Target, the S1 motif domain of 4-hydroxy-3-methylbut-2-enyl diphosphate reductase from Fusobacterium nucleatum: DDEIEGIVTKVLPYGAFVEIKPGVEGLVHISDFSWTKKKVNVADYVKEREKIKVRITDLHPEDRKLKLGIK

Starting antibody Fv, heavy and light variable domains: VH: EVKLQQSGAELVKPGASVKLSCTASGFDITNYFMHWVKQRPGQGLEWIGRIDPLNGGTKYDPKFQGKATITVDMYSNIAYLRLTSLTSEDTAVYYCGRDGPFLEDFLWGAGTTVTVSS VL: DIELTQSPSSVPVTLGESVSISCRSSTSALDSFGLLDLYWFLQRPGQSPQLLIYYASSRASGVSDRFSGSGSGTDFTLRISRVEAGDFGVYYCLQKRGTLATFGSGTKLEIK

The predicted pose of the binder on its target:
Amino acid sequence: DDEIEGIVTKVLPYGAFVEIKPGVEGLVHISDFSWTKKKVNVADYVKEREKIKVRITDLHPEDRKLKLGIK
Amino acid sequence: EVKLQQSGAELVKPGASVKLSCTASGFDITNYFMHWVKQRPGQGLEWIGRIDPLNGGTKYDPKFQGKATITVDMYSNIAYLRLTSLTSEDTAVYYCGRDGPFLEDFLWGAGTTVTVSS
Amino acid sequence: DIELTQSPSSVPVTLGESVSISCRSSTSALDSFGLLDLYWFLQRPGQSPQLLIYYASSRASGVSDRFSGSGSGTDFTLRISRVEAGDFGVYYCLQKRGTLATFGSGTKLEIK
């Protein structure tokens, strides 16, 4: 549940890929950028190479993938 | 320069085994998954399998179980494909490739031609 | 196992025309992350394949906006606008399911 730091590697219409450490990436889904479900543009909230704080919400170790959240 | 260097062409007899190599330059293979892909002359691409170089874990397409073995030497930054009990159906170009967890960046080697001839 | 069927198997195209290529899967490409695990590659004559599209619709770095991917579930399309000489070759879709992957049968784009 603790926050960790990651680096945004890709900004996409459906969310952002965030590298936590070499070879380990997670997805922050677009729904984590809006509480009201109003139209959201992910690029308004994060950009490539930005350091952001995330939390791990699910682990997929076989594929080195994570589900990540912002709040 | 980030690249994958594959070993040279192989001419082998039926029933023999061969071990192909794929050397990574400019990146550490333990940060990626390494894949092998077969292409018979004039035919399409067939995925063979992949390896996680960090822990040695492999996954194979079922049709290559027992035919192919993927290994790595992470200290030398090399992935290997071993093919056994060779037949004419194994004559093909074999490509190595790497990808990350979300496959937004895929790098291919130039391929190694294996010819199985009596 | 996943079956990927591409159509047509080949298509002759005049430079400057637009073309669409189809990929149909026996199994939904939607994964547990909400991403469509469907990818497109181009193999030009005598070359290694090149990634064009990942996650059904996202262009790989350096890929022209003349290439666009679309689709959902089991049906996917690659559209190539204003075909150029460098676009000829064989196009393959690939679907991942878990840790396994399957290539489609291929579609050859030929000069008319």

Numbering is sequential along each chain, and antibody residues are marked heavy or light. The site comprises the target's strand residues K10, L12, F17, E25 to L27, H60 and R64 to K67, loop residues Y14, P22 and G23, and helical residues E62 and D63. It thus sets aromatic and aliphatic side chains among charges of both signs.

All structures here are computer models, and the effects on binding are predicted from their interfaces rather than measured. Each design is made from and compared with the template, the best sequence so far, which is initially the starting Fv.

## Design 1: heavy F102P

Heavy F102, in CDR-H3, lies against target F17, E25, G26 and K65. Swapping in proline is predicted to leave the Fv a far weaker binder, and the template is unchanged. The variant cannot be placed reliably on the target, so its contacts are unknown. Proline removes a broad aromatic surface and restricts the loop backbone, either of which could explain the loss.

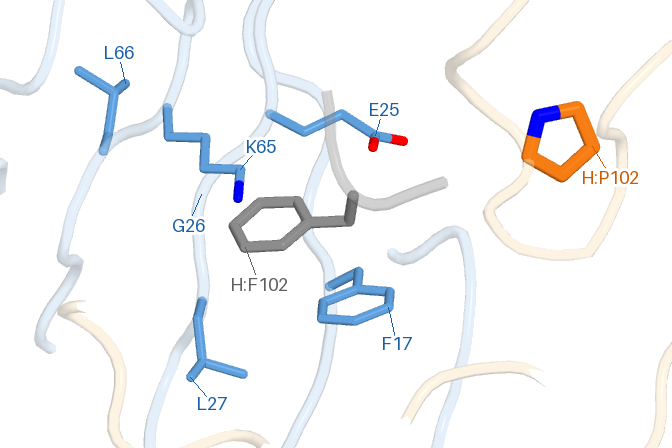
Heavy F102P near target F17, E25, G26 and K65, with the old side chain in gray, the new one in orange and target residues in blue. The close-ups each come from a single predicted structure, whose polar contacts are dashed; the text goes by what most predictions agree on, which may be fewer bonds.

## Design 2: heavy F33Q

Heavy F33, in CDR-H1, rests on target D63 and R64. Glutamine here yields an Fv expected to grip less firmly than the template, and it is not kept. The new side chain only grazes target E62, D63 and R64. A flexible amide probably covers this stretch less well than a flat ring, even though the residues beneath it are charged.

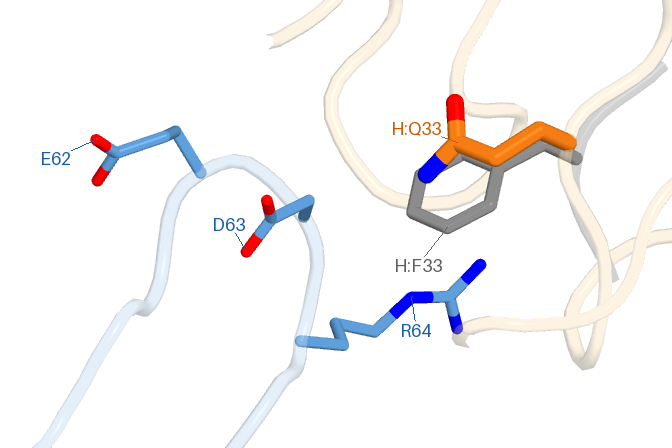
Heavy F33Q beside target E62, D63 and R64.

## Design 3: heavy F102H

Histidine replaces the heavy F102 ring that meets target F17, E25, G26 and K65. The sequence containing it is predicted to bind more loosely and is set aside. Heavy H102 touches target T9 and hydrogen-bonds to E25, but leaves the other three partners. Salt bridges appear elsewhere, to target K10 and K65, while that between heavy R50 and target D63 is lost. Together with the proline result, this suggests a need for a large nonpolar ring.

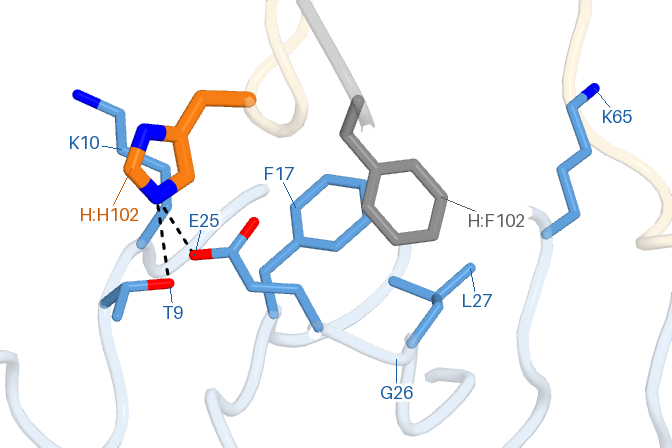
Heavy F102H among target T9, F17, E25, G26 and K65.

## Design 4: light F33Y

Light F33, in CDR-L1, nestles among target L27, H60, K65, L66 and K67, and tyrosine adds a hydroxyl to its tip. The prediction for this mutation is that binding is sharply down, so the template stands. No dependable model of the complex emerges. One possibility is that the close surroundings of the ring leave little room for a polar group.

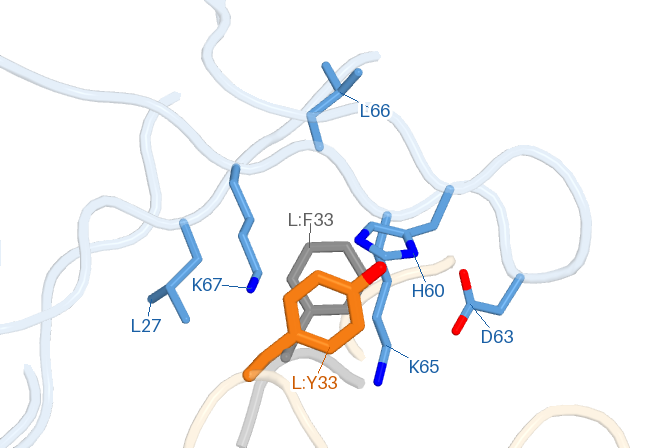
Light F33Y with target L27, H60, K65, L66 and K67.

## Design 5: light Y55L

Light Y55, in CDR-L2, leans on target F17. Incorporating leucine is predicted to reduce affinity, and tyrosine is retained. The bound arrangement of the variant is too uncertain to assign contacts. Leucine is hydrophobic but shorter and branched, so it may be unable to reproduce the contact between two aromatic rings.

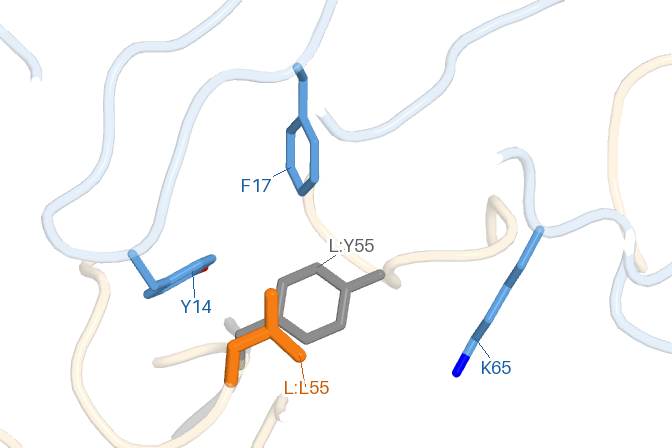
Light Y55L near target Y14, F17 and K65.

## Design 6: light S32Q

Light S32, in CDR-L1, forms a backbone hydrogen bond with target K67. The main point about glutamine here is that it leaves the predicted interaction about as strong as before, so it is not adopted. Light Q32 keeps the backbone bond and also touches and hydrogen-bonds to target H60. The cost of ordering and desolvating a longer side chain may cancel that gain.

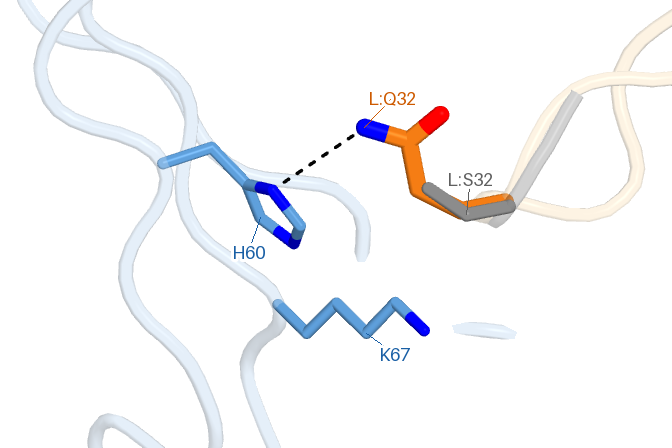
Light S32Q beside target H60 and K67.

## Design 7: heavy N31L

Heavy N31, in CDR-H1, contacts target P22. Swapping in leucine is expected to leave the Fv about as good a binder, and the template stays. Heavy L31 covers target G23 as well as P22. This loop contact appears to accept either a polar or a nonpolar side chain and may contribute little.

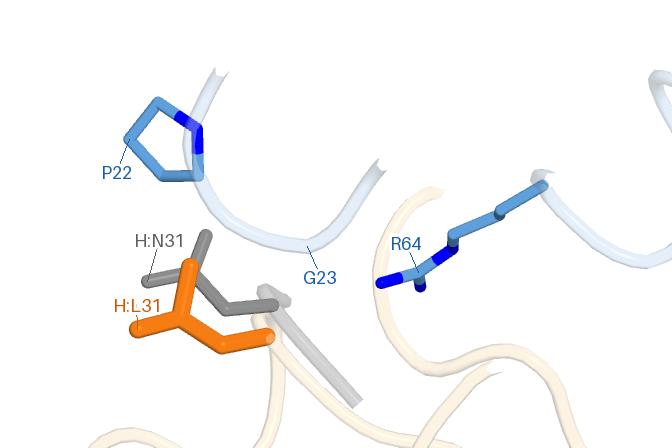
Heavy N31L near target P22, G23 and R64.

## Design 8: heavy G100K

Heavy G100, in CDR-H3, has no consistent contact with the target. Lysine here yields an Fv predicted to grip more firmly, and this design becomes the template. Heavy K100 lies along target E25 and forms a salt bridge with it. Heavy F102 gains a backbone hydrogen bond to the same glutamate, while light S58 loses its bond to target Y14. In the starting Fv, target E25 sits close to the like charge of heavy E104, so the lysine plausibly both supplies a partner and eases that repulsion.

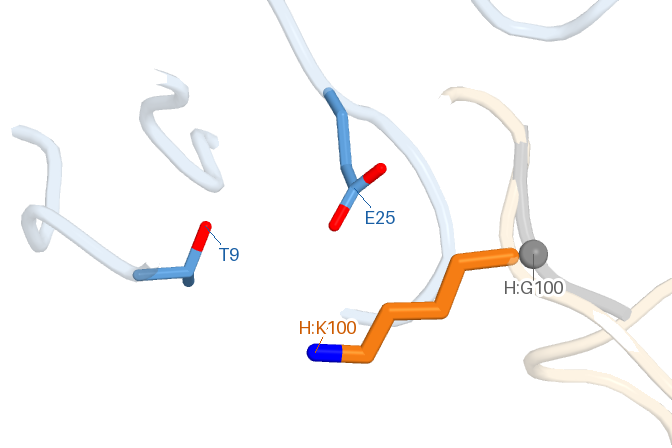
Heavy G100K with target T9 and E25.

## Design 9: heavy D28T

Heavy D28, in CDR-H1, makes no lasting contact with the target. The sequence containing threonine binds with essentially unchanged tightness in the prediction and is not carried forward. Heavy T28 also stays off the target. Nearby, heavy Y32 gains a backbone hydrogen bond to target R64 and heavy N31 leaves target P22, with no evident net effect.

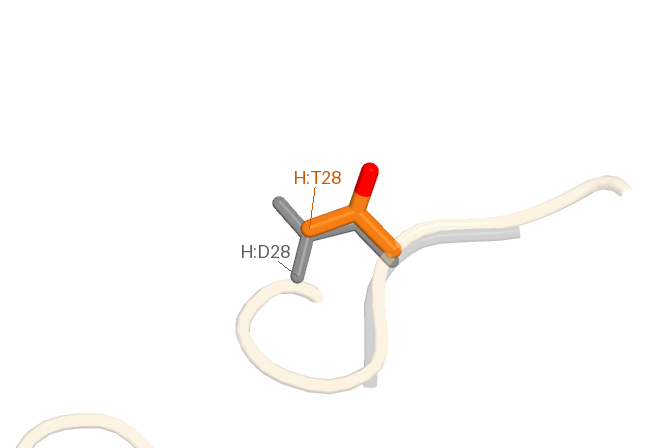
Heavy D28T, with no target residue close enough to draw.

## Design 10: heavy R50N

Heavy R50, in CDR-H2, forms a salt bridge with target D63 and a hydrogen bond to the backbone of target E62. With asparagine in its place, the computed call is that binding is down, and arginine stays. Heavy N50 no longer engages the target. CDR-H3 also shifts, as heavy K100 and P101 lose their packing against target E25 and heavy L103 meets target L12 and F17. Arginine's reach and charge probably help anchor the Fv at the acidic helical segment.

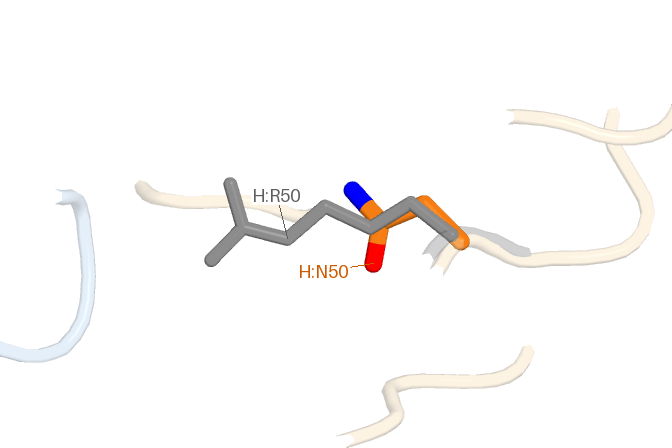
Heavy R50N, with no target residue near enough to be shown.

## Design 11: light G98L

Light G98, in CDR-L3, only brushes target D63. Incorporating leucine is not expected to alter affinity appreciably, and the template is retained. Light L98 finds no stable partner on the target, which suggests that the added bulk is accommodated without enlarging the interface.

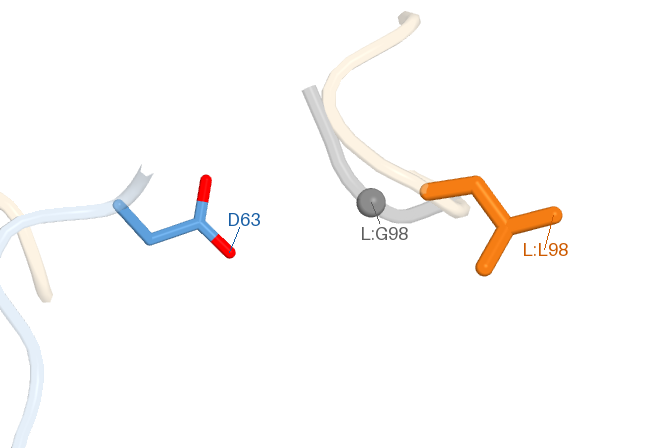
Light G98L near target D63.

## Design 12: heavy D52K

Heavy D52, in CDR-H2, forms a salt bridge with target R64, and lysine reverses its charge. The central prediction is that this greatly weakens the interaction, so the mutation is dropped. Heavy K52 still lies against target R64 and hydrogen-bonds to the backbone of target P61. Among other rearrangements, packing is lost between heavy L54 and target R64 and between heavy K100 and target E25. Turning an attractive pair into adjacent positive charges is the likely cause.

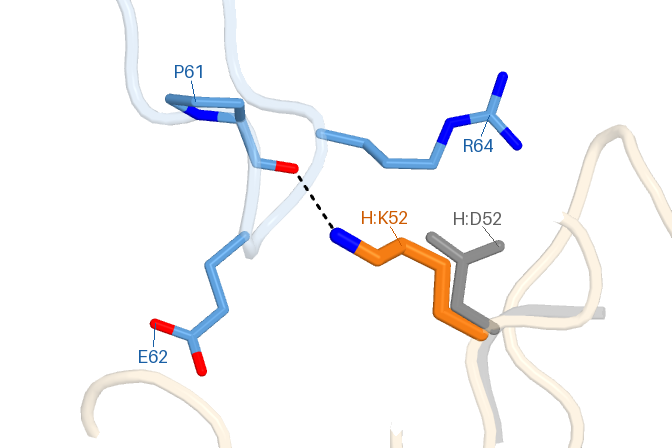
Heavy D52K beside target P61, E62 and R64.

## Design 13: heavy D99S

Heavy D99 precedes the introduced lysine in CDR-H3 and has no regular partner on the target. Swapping in serine is predicted to make the Fv a stronger binder, and the template now carries heavy D99S and G100K. Heavy S99 does not engage the target either, but hydrogen bonds appear from light Y55, S58 and S61 to target K65, Y14 and K10, respectively. Some CDR-H2 packing is lost, as is the backbone bond from heavy F102 to target E25. The benefit seems indirect: removing the charge may let CDR-H3 and the light chain settle differently.

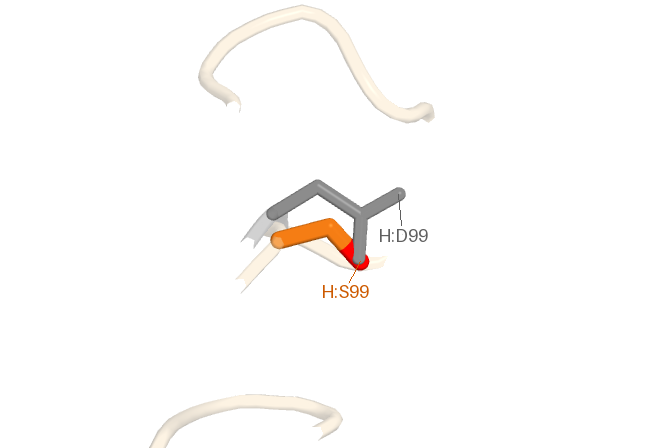
Heavy D99S, with no target residue within drawing range.

## Design 14: light D37S

Light D37, in CDR-L1, lacks a persistent target contact. Serine here yields an Fv expected to grip about as firmly as the template, which remains in place. Light S37 likewise makes no such contact, and the hydrogen bond from light Y55 to target K65 disappears. That bond alone therefore seems to matter little, and removing an aspartate is not always helpful.

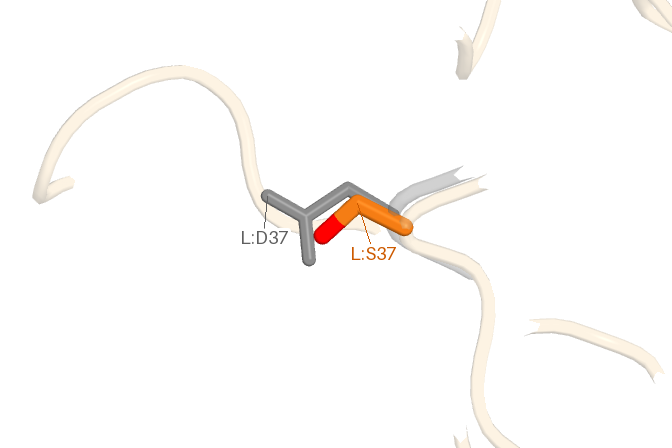
Light D37S, with no target residue close enough to appear.

## Design 15: heavy Y32Q

Heavy Y32, in CDR-H1, makes only glancing contact with target R64. The sequence containing glutamine is predicted to bind more loosely and is discarded. Heavy Q32 touches target R64 just as lightly, so the contacts do not explain the result. The ring may support the shape of the surrounding loops.

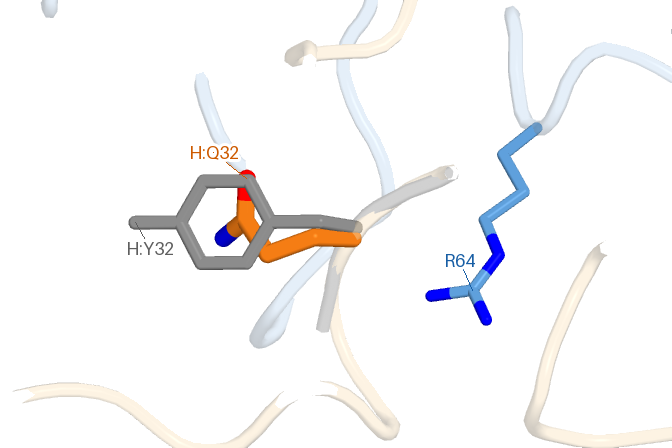
Heavy Y32Q near target R64.

## Design 16: light F33Y

Tyrosine is tried again at light F33, which in the current template still sits among target L27, H60, K65, L66 and K67. The call is that predicted binding is down, and phenylalanine is kept. Light Y33 retains these neighbours and hydrogen-bonds to target H60, but heavy K100 loses its packing on target E25 and light Y55 its bond to target K65. As in design 4, accommodating the hydroxyl may cost more than it returns.

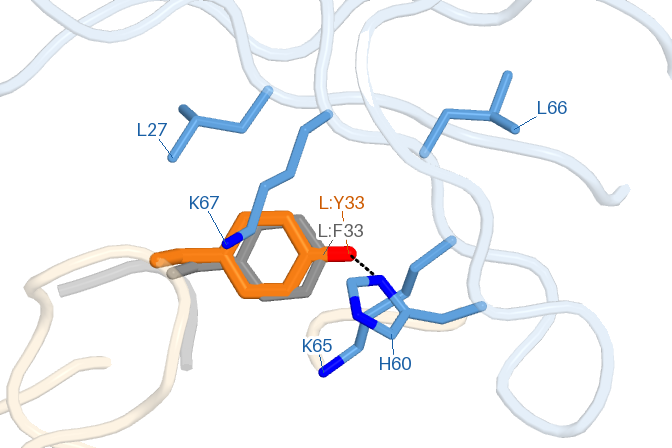
Light F33Y among target L27, H60, K65, L66 and K67.

## Design 17: heavy D28T

Heavy D28, still without a stable target contact, is changed to threonine in the current template. Incorporating it is predicted to leave affinity much the same, and it is not adopted. Heavy T28 remains clear of the target, and heavy N31 again parts from target P22, consistent with that contact being dispensable.

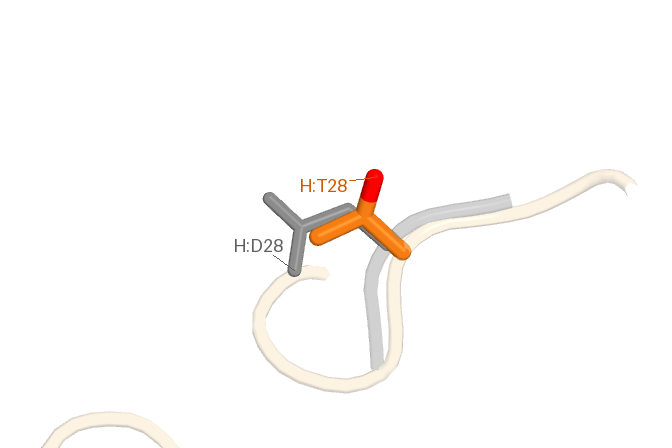
Heavy D28T, with no target residue near enough to include.

## The final design and what the target favors

The best design is design 13, which carries heavy D99S and G100K and is predicted, with a confidently modelled interface, to bind far better than the starting Fv: VH: EVKLQQSGAELVKPGASVKLSCTASGFDITNYFMHWVKQRPGQGLEWIGRIDPLNGGTKYDPKFQGKATITVDMYSNIAYLRLTSLTSEDTAVYYCGRSKPFLEDFLWGAGTTVTVSS VL: DIELTQSPSSVPVTLGESVSISCRSSTSALDSFGLLDLYWFLQRPGQSPQLLIYYASSRASGVSDRFSGSGSGTDFTLRISRVEAGDFGVYYCLQKRGTLATFGSGTKLEIK

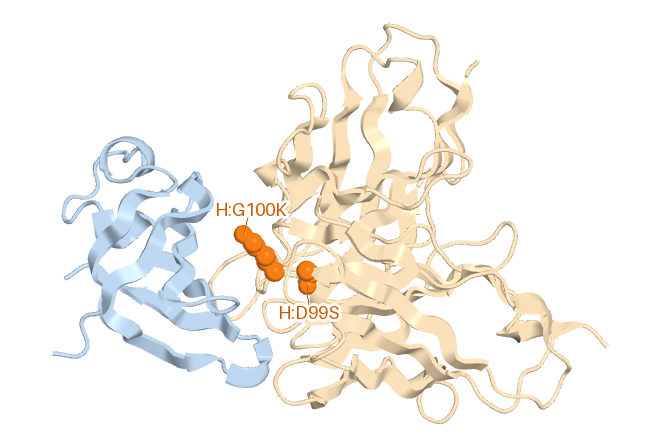
The final complex, with the target in pale blue, the Fv in pale orange and the side chains that differ from the start as orange spheres.

The predictions favor an interface built on aromatic rings. Phenylalanine is preferred at heavy 102, over target F17, E25, G26 and K65, and at light 33, among target L27, H60 and K65 to K67. Heavy F33 against target D63 and R64, light Y55 against target F17, and heavy Y32 despite its slight contact each fare better than the nonaromatic replacement tried.

Around these rings, the predictions favor complementary charges: a long cationic side chain at heavy 50 for target D63, an acid at heavy 52 for target R64, and lysine at heavy 100 beside target E25, although the final model shows that last pair packing without a salt bridge. Small, neutral serine is preferred to aspartate at heavy 99, apparently through an indirect effect.

Heavy 28 and 31 and light 32, 37 and 98 tolerate the mutations tried without predicted gain. The models argue against removing the key rings, making them more polar, or breaking the charge pairs of heavy R50 and D52, even where the replacement offers a new hydrogen bond.